User: The target is an anti-sigma regulatory factor from Paenibacillaceae: MEMELFNISRLSDAIYARQRGREMAKEIGFGIVDQTRIAFTISELTNSTATMHEMSHLMIGRLESEKGEAGIELTLVGEDNCFLDLELKWIAVWSEEWDITVNRKRGTCFSLRKWIPLPYGMETTSMKMQHFALGEE

The starting nanobody, numbered sequentially along its chain, is: EVKLVESGGGLVQPGGSLRLSCAASGSTFILDLMGWYRQTPGKQRDLVADITIGGSKIYGDSVKGRFTISRDNTKNTVYLQMNSLKPEDTAVYYCYGARYRGGDYWGQGTQVTVSS

The predicted pose of the binder on its target:
């Protein structure tokens, strides 16, 4: 998995991250609508934190499932509890579009994942142990 | 129902300029993202430029330095000033808009032709 790290301390950092995220989404194979929405999501994550006098880091990573699905992960990293109100807003806004997790073991990692779905009909008995297909659940 | 209406396309000689406009109607809210994409026959749509409600801008590599995107939030309108036009800028230009909560809107497109 390849990752790029972005230190976000001002709005110009957020602009650069948005541009890179769009490029990475295109390289991964996302369609134009998803490229735009990924870039827009990066902008909302980074602009919100850049204006709050908080230091934050954004990580953008390429994902690959065992089924061969390509995806992208956005992870915003900050100190404990620094995003609490924003997290509630972000979950409410993006939970239908993104797979969201929050990890608080070392500060806060707010992660969003999006996948390029396998073609319809790939729900056959392909054996992710019938418990799970990432894009279908 | 939000409707995006483009204007300002047309025929222009190489080196010339055009200004595209796109107004969002039928909405009581201002779009969080507005922008322009273009498509040539047989190819996918490519980003030309977009701008957030707060003024953050992105440009496609092939137009950077020649095109300028702007918006008037009071009119819910986005503009694309296109200078130093080249034959390879010939395309259908589509207005695009998005909301923070999701929802994407596309205009029907306006033809720009750069030809002697």
């Amino acid at each position: 998995m390849e990752m790029e790290l972005f230190n976000i301390s001002r709005l110009s950092d957020a602009i650069y991250a948005r541009q890179r995220g769009r490029e990475m989404a295109k390289e991964i194979g996302f369609g134009i609508v998803d490229q735009t929405r990924i870039a827009f999501t990066i902008s909302e994550l980074t602009n919100s934190t850049a204006t709050m006098h908080e230091m934050s880091h954004l990580m953008i990573g390429r994902l690959e499932s065992e089924k061969g699905e390509a995806g992208i992960e956005l992870t915003l990293v900050g100190e404990d509890n620094c995003f609490l109100d924003l997290e509630l807003k972000w979950i409410a806004v993006w939970s239908e579009e993104w797979d969201i997790t929050v990890n608080r073991k070392r500060g806060t990692c707010f992660s969003l994942r999006k996948w390029i779905p396998l073609p319809y009909g790939m729900e056959t008995t392909s054996m992710k142990m019938q418990h799970f297909a990432l894009g279908e659940e | 129902e939000v409707k995006l209406v483009e204007s300002g396309g047309g025929l222009v000689q190489p080196g010339g300029s055009l200004r595209l406009s796109c107004a969002a109607s039928g909405s009581t809210f201002i779009l969080d993202l507005m922008g322009w994409y273009r498509q040539t026959p047989g190819k996918q749509r490519d980003l030309v430029a977009d701008i957030t409600i707060g003024g953050s801008k992105i440009y496609g590599d092939s137009v950077k330095g020649r095109f300028t995107i702007s918006r008037d939030n009071t009119k819910n309108t986005v503009y694309l000033q296109m200078n130093s036009l080249k034959p390879e800028d010939t395309a259908v230009y589509y207005c695009y808009g998005a909301r923070y909560r999701g929802g994407d809107y596309w205009g029907q497109g306006t033809q720009v032709t750069v030809s002697s």

Expert: All structures and outcomes here are computed, and none has been checked by experiment.

User: What do G54R and K57Y in the binder's CDR2 do together with R101G in CDR3? G54 has no steady contact, K57 grazes target R18, and R101 grazes target V93.

Expert: The trio is predicted to be beneficial and becomes the best design so far. R54 brushes target N47, Y57 target I15 and R18, and G101 target R37 and V93. Removing a positive charge near R18 may help, but no swap can be credited individually.

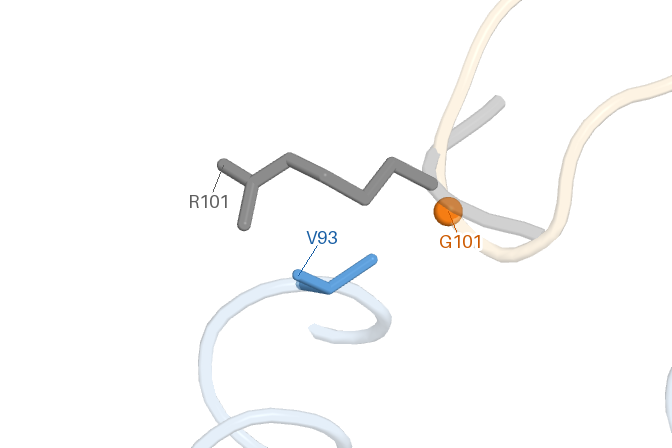
R101G beside target V93, with the old side chain gray, the new one orange and target residues blue. The close-ups each come from a single predicted structure, whose polar contacts are dashed; the text counts only contacts that most of the models share.

User: What about G103Q in CDR3, where the glycine just reaches target R37?

Expert: It is predicted to be neutral and is not kept. Glutamine makes the same marginal contact, so it probably adds little.

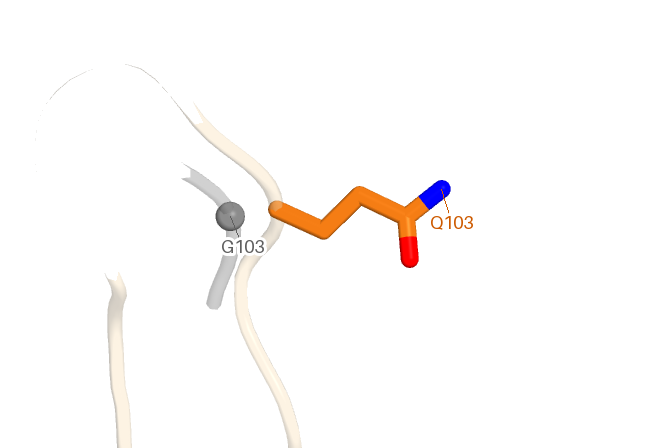
G103Q, with no target residue close enough to be drawn.

User: Binder Y57 lightly touches target I15 and R18. How does Y57M fare?

Expert: It is a poorer predicted binder, so tyrosine stays. Methionine skims target R18 and Q19. Binder S56 and Y100 actually gain contacts, so the contacts don't readily explain the decline.

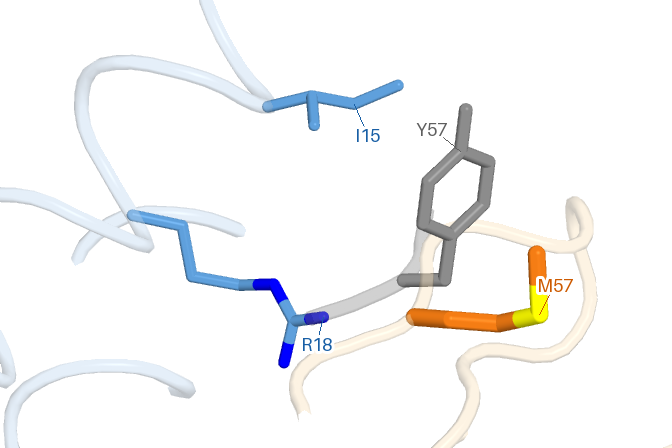
Y57M with target I15 and R18.

User: And S56K? This CDR2 serine sits loosely among target L11, I15, R18 and S43.

Expert: The swap is computed to be strongly unfavorable, with no reliable binding arrangement emerging. A long, positive lysine probably fits badly in this partly hydrophobic spot beside target R18.

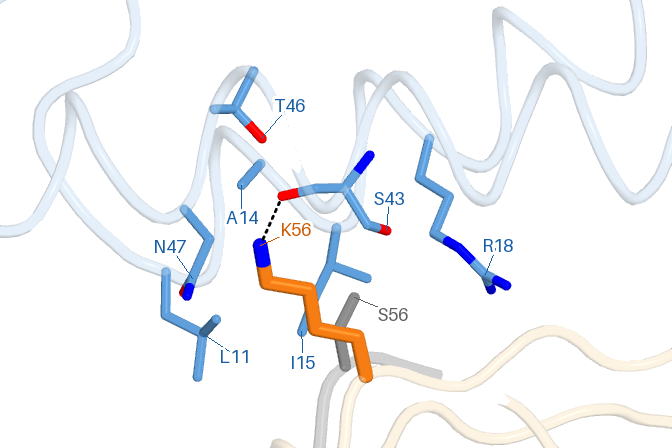
S56K among target residues including L11, I15, R18 and S43.

User: Suppose Y57E, I58K and G103Q come together. Y57 grazes target I15 and R18, I58 rests against target R18 and Q19, and G103 grazes target R37.

Expert: Predicted binding is far poorer, and the complex cannot be modelled with confidence. G103Q is neutral alone, which points toward the CDR2 swaps. Lysine near target R18 and R22 could be repelled, though its effect isn't separable from that of Y57E.

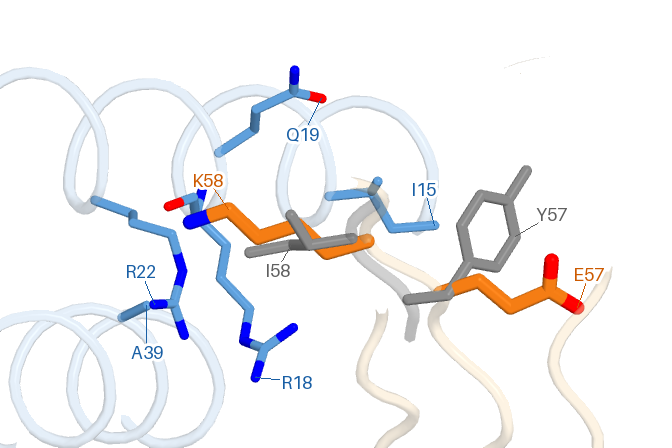
I58K and Y57E laid onto the earlier design's pose, near target I15, R18, Q19 and R22.

User: Y96, at the base of CDR3, lies against target T36. What happens with Y96D?

Expert: It is predicted to be highly deleterious, leaving the binder's placement uncertain. Aspartate likely forfeits the ring's packing and puts a charge where it is poorly accommodated.

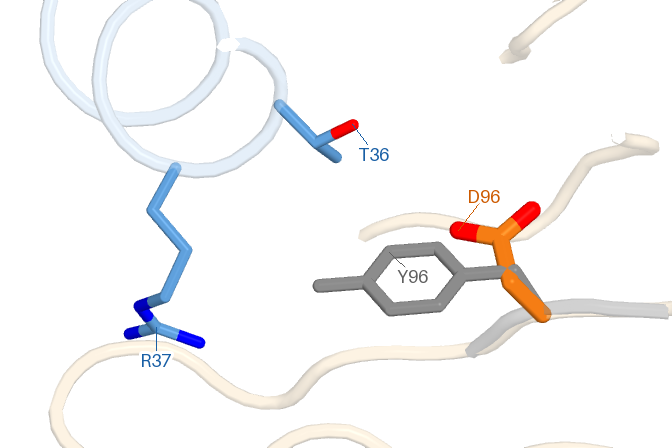
Y96D laid onto the earlier design's pose, by target T36 and R37.

User: D50 in CDR2 forms salt bridges with target R18 and R22. What does D50Q do?

Expert: This is a much poorer predicted binder, with no trustworthy docked structure. Glutamine can hydrogen-bond but lacks the negative charge that presumably holds both arginines.

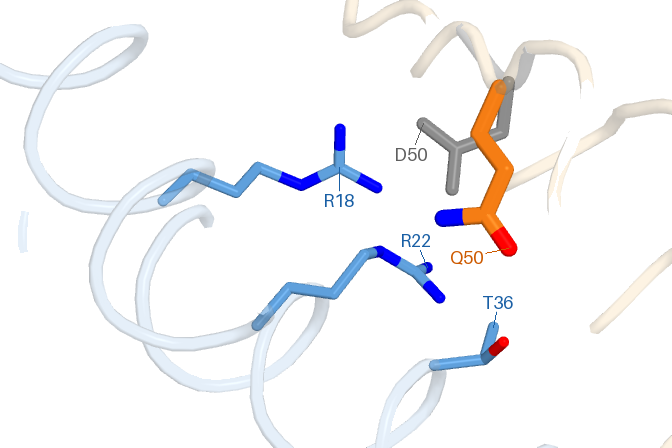
D50Q laid onto the earlier design's pose, by target R18, R22 and T36.

User: And D50L, replacing the same bridging aspartate?

Expert: That too is computed to be very unfavorable, again without a dependable pose. With both polar and hydrophobic replacements faring badly, the charge itself seems important, and D50 stays.

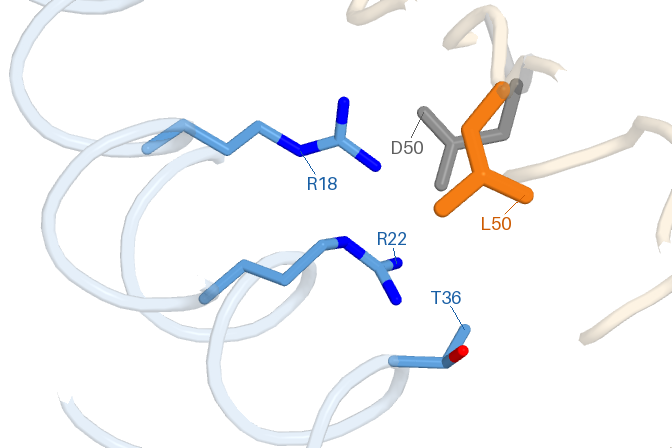
D50L laid onto the earlier design's pose, by target R18, R22 and T36.

User: How about I58D, where the isoleucine leans on target R18 and Q19?

Expert: The swap is predicted to be beneficial and joins the best design so far. D58 keeps contact with Q19 and forms a salt bridge with target R22, so a second acid appears to suit this arginine-rich patch. Binder R54 also pairs with target E44, S56 hydrogen-bonds to target S43, and Y57 settles against target I15.

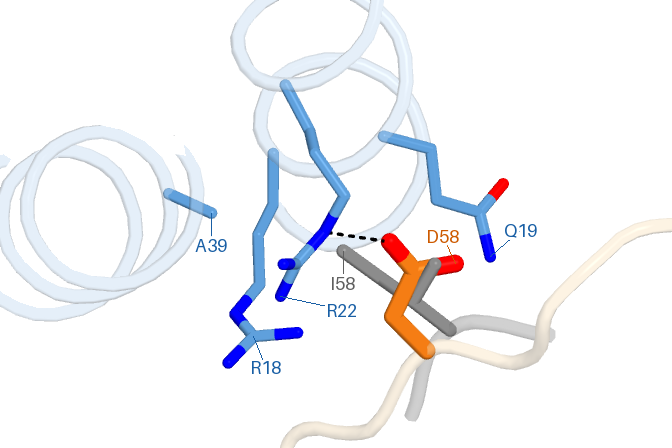
I58D with target R18, Q19, R22 and A39.

User: Binder G101 skims target R37, V93 and W94. What comes of G101N?

Expert: The predicted effect is neutral, and glycine is retained. Asparagine only brushes R37, while binder Y100 stops packing against target E44 and W94, suggesting those contacts contribute little.

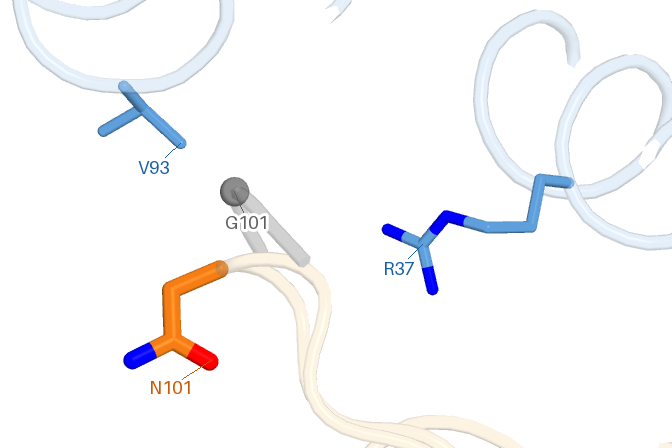
G101N with target R37 and V93.

User: T52 in CDR2 makes faint contact with target R18, F40 and S43. What about T52I?

Expert: It is computed to be unfavorable and is dropped. Isoleucine packs against F40, but binder D58 loses its packing with target Q19. The extra bulk may nudge the loop out of place.

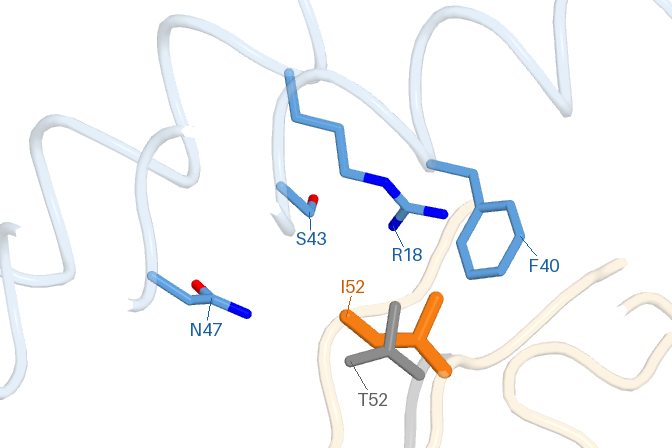
T52I with target R18, F40, S43 and N47.

User: D104 in CDR3 has a salt bridge to target R37. How does D104Y compare?

Expert: The variant is a poorer predicted binder. Tyrosine lies against R37, and binder Y37 gains a hydrogen bond to target R22, but apparently neither makes up for the lost charge pair.

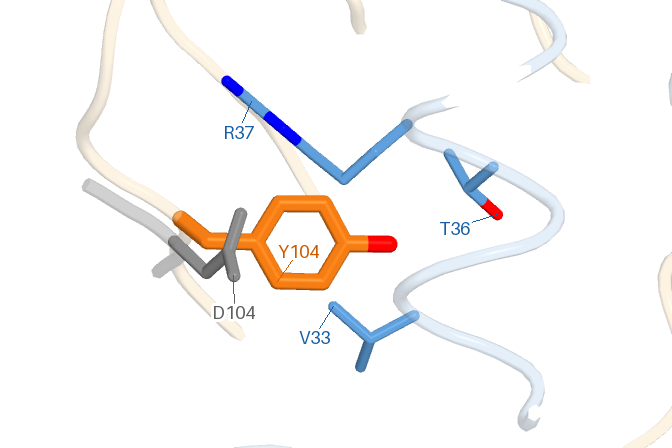
D104Y with target V33, T36 and R37.

User: Y100 in CDR3 packs against target F40, E44 and W94, and hydrogen-bonds to E44. What does Y100G do?

Expert: It is computed to be favorable and is carried into the best design so far. Glycine only skims target R37, F40, V93 and W94, and binder R54 loses its bridge to E44, so the contacts don't explain the gain. Perhaps the loop sits more easily without the ring.

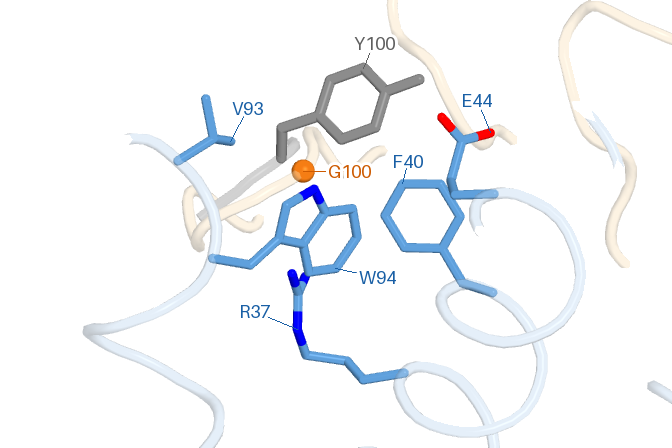
Y100G with target R37, F40, E44, V93 and W94.

User: Consider L33F in CDR1 with S56Q and Y57E. L33 rests on target F40, S56 hydrogen-bonds to target R18 and S43, and Y57 rests on target I15 while making a backbone hydrogen bond with target Q19.

Expert: The combination is predicted to be strongly deleterious. F33 reaches target T36 as well as F40, and Q56 meets target L11 and keeps the S43 bond. However, E57 has no steady contact, the R18 backbone bond is gone, and binder D58 loses its Q19 packing. A loosened CDR2 is a plausible cause, though no single swap can be blamed.

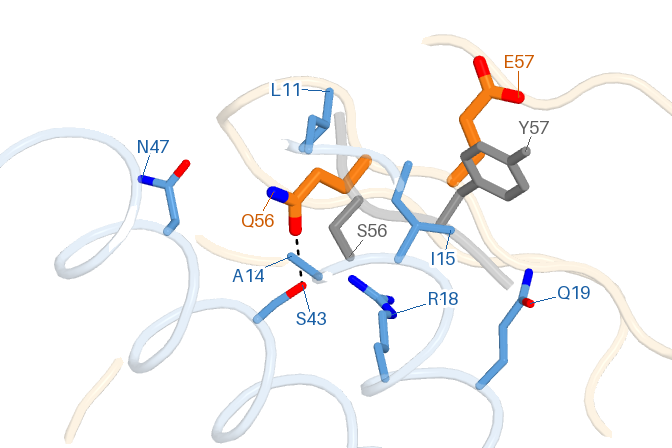
S56Q and Y57E among target residues including L11, I15, R18, Q19 and S43.

User: Returning to binder D104 and its salt bridge with target R37, what about D104T?

Expert: Predicted binding is poorer, so aspartate remains. Threonine hydrogen-bonds to R37 but, like tyrosine, is uncharged, which suggests this arginine prefers an acid.

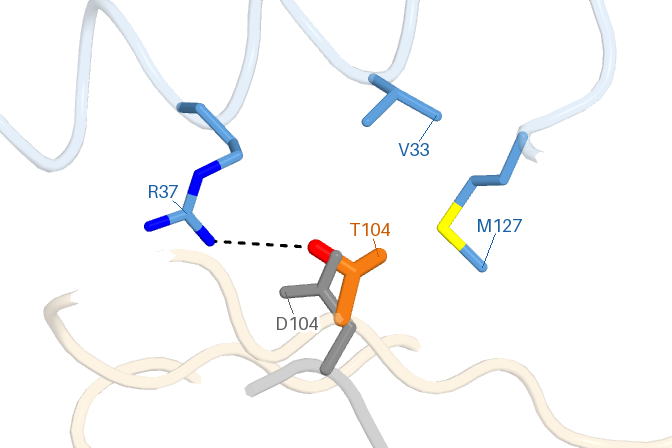
D104T with target V33, R37 and M127.

User: And G101L? Binder G101 now lightly touches target R37, V93, W94 and E97.

Expert: The swap is computed to be markedly unfavorable. Leucine packs against V93, but binder R99 loses its backbone hydrogen bond with R37. Since asparagine is tolerated here in an earlier design, the trouble may be hydrophobic bulk pulling the loop aside.

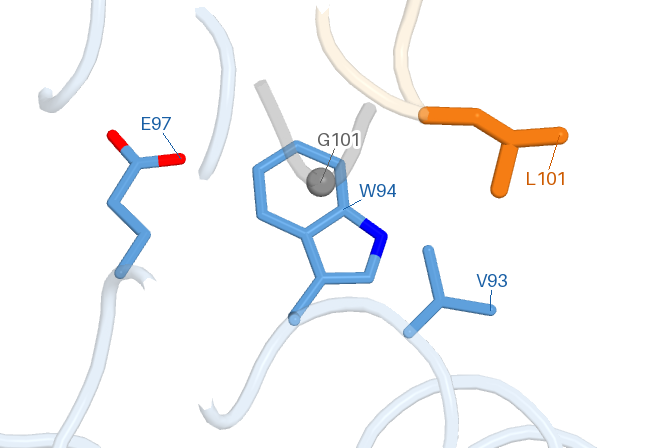
G101L with target V93, W94 and E97.

User: What do L33F, D50N and Y57S do together? L33 contacts target F40, D50 bridges target R18 and R22, and Y57 contacts target I15 and Q19.

Expert: They give a far poorer predicted binder. F33 touches target T36 and F40, S57 makes a backbone hydrogen bond with R18, and N50 has no steady contact. Binder S56 also loses its bond to target S43. The missing salt bridges are a likely cause, given D50Q and D50L, although D50N isn't isolated.

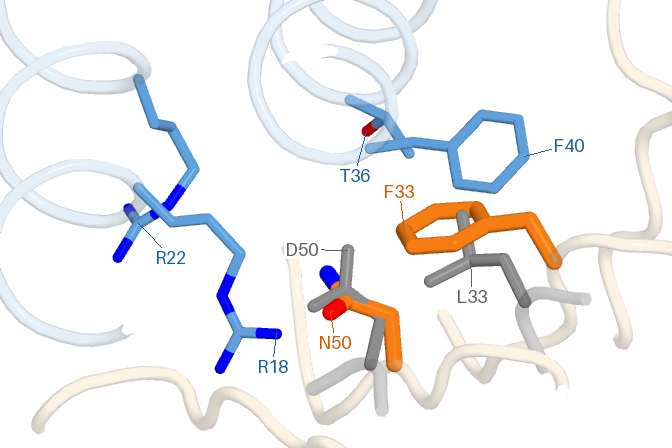
L33F and D50N with target R18, R22, T36 and F40.

User: Which design is best overall?

Expert: The one carrying G54R, K57Y, I58D, Y100G and R101G is a far better predicted binder than the start, with a moderately confident interface. Its sequence is: EVKLVESGGGLVQPGGSLRLSCAASGSTFILDLMGWYRQTPGKQRDLVADITIRGSYDYGDSVKGRFTISRDNTKNTVYLQMNSLKPEDTAVYYCYGARGGGGDYWGQGTQVTVSS

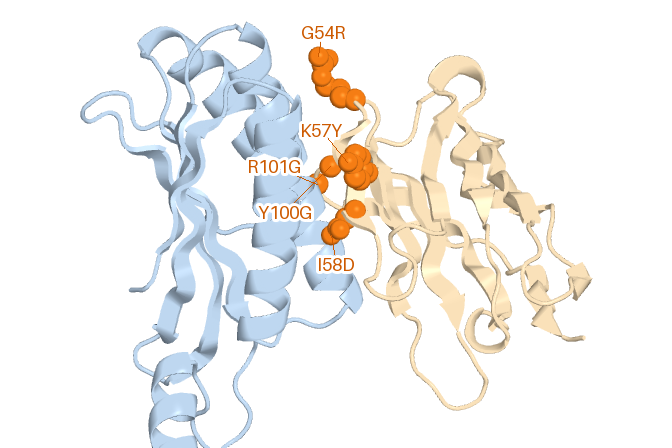
The final complex, with the target pale blue, the binder pale orange and side chains that differ from the start as orange spheres.

User: What does this target want from a binder?

Expert: The predictions favor acids facing its helical arginines: binder D50 against target R18 and R22, D58 against R22, and D104 against R37. Around these, they favor tyrosines at binder 57 and 96, lying on target I15 and T36, and a small polar S56 bonding to target S43. Binder D32 and L33 cover target F40, while framework Y37 meets target I32 and T36 and framework L47 meets target R22, though none of these is varied alone.

Glycine suits binder 100 and 101, with asparagine also tolerated at 101. The predictions argue against uncharged residues at binder 50 or 104, lysine at 56, aspartate at 96, and added hydrophobic bulk at 52 or 101, even where that bulk makes a new contact.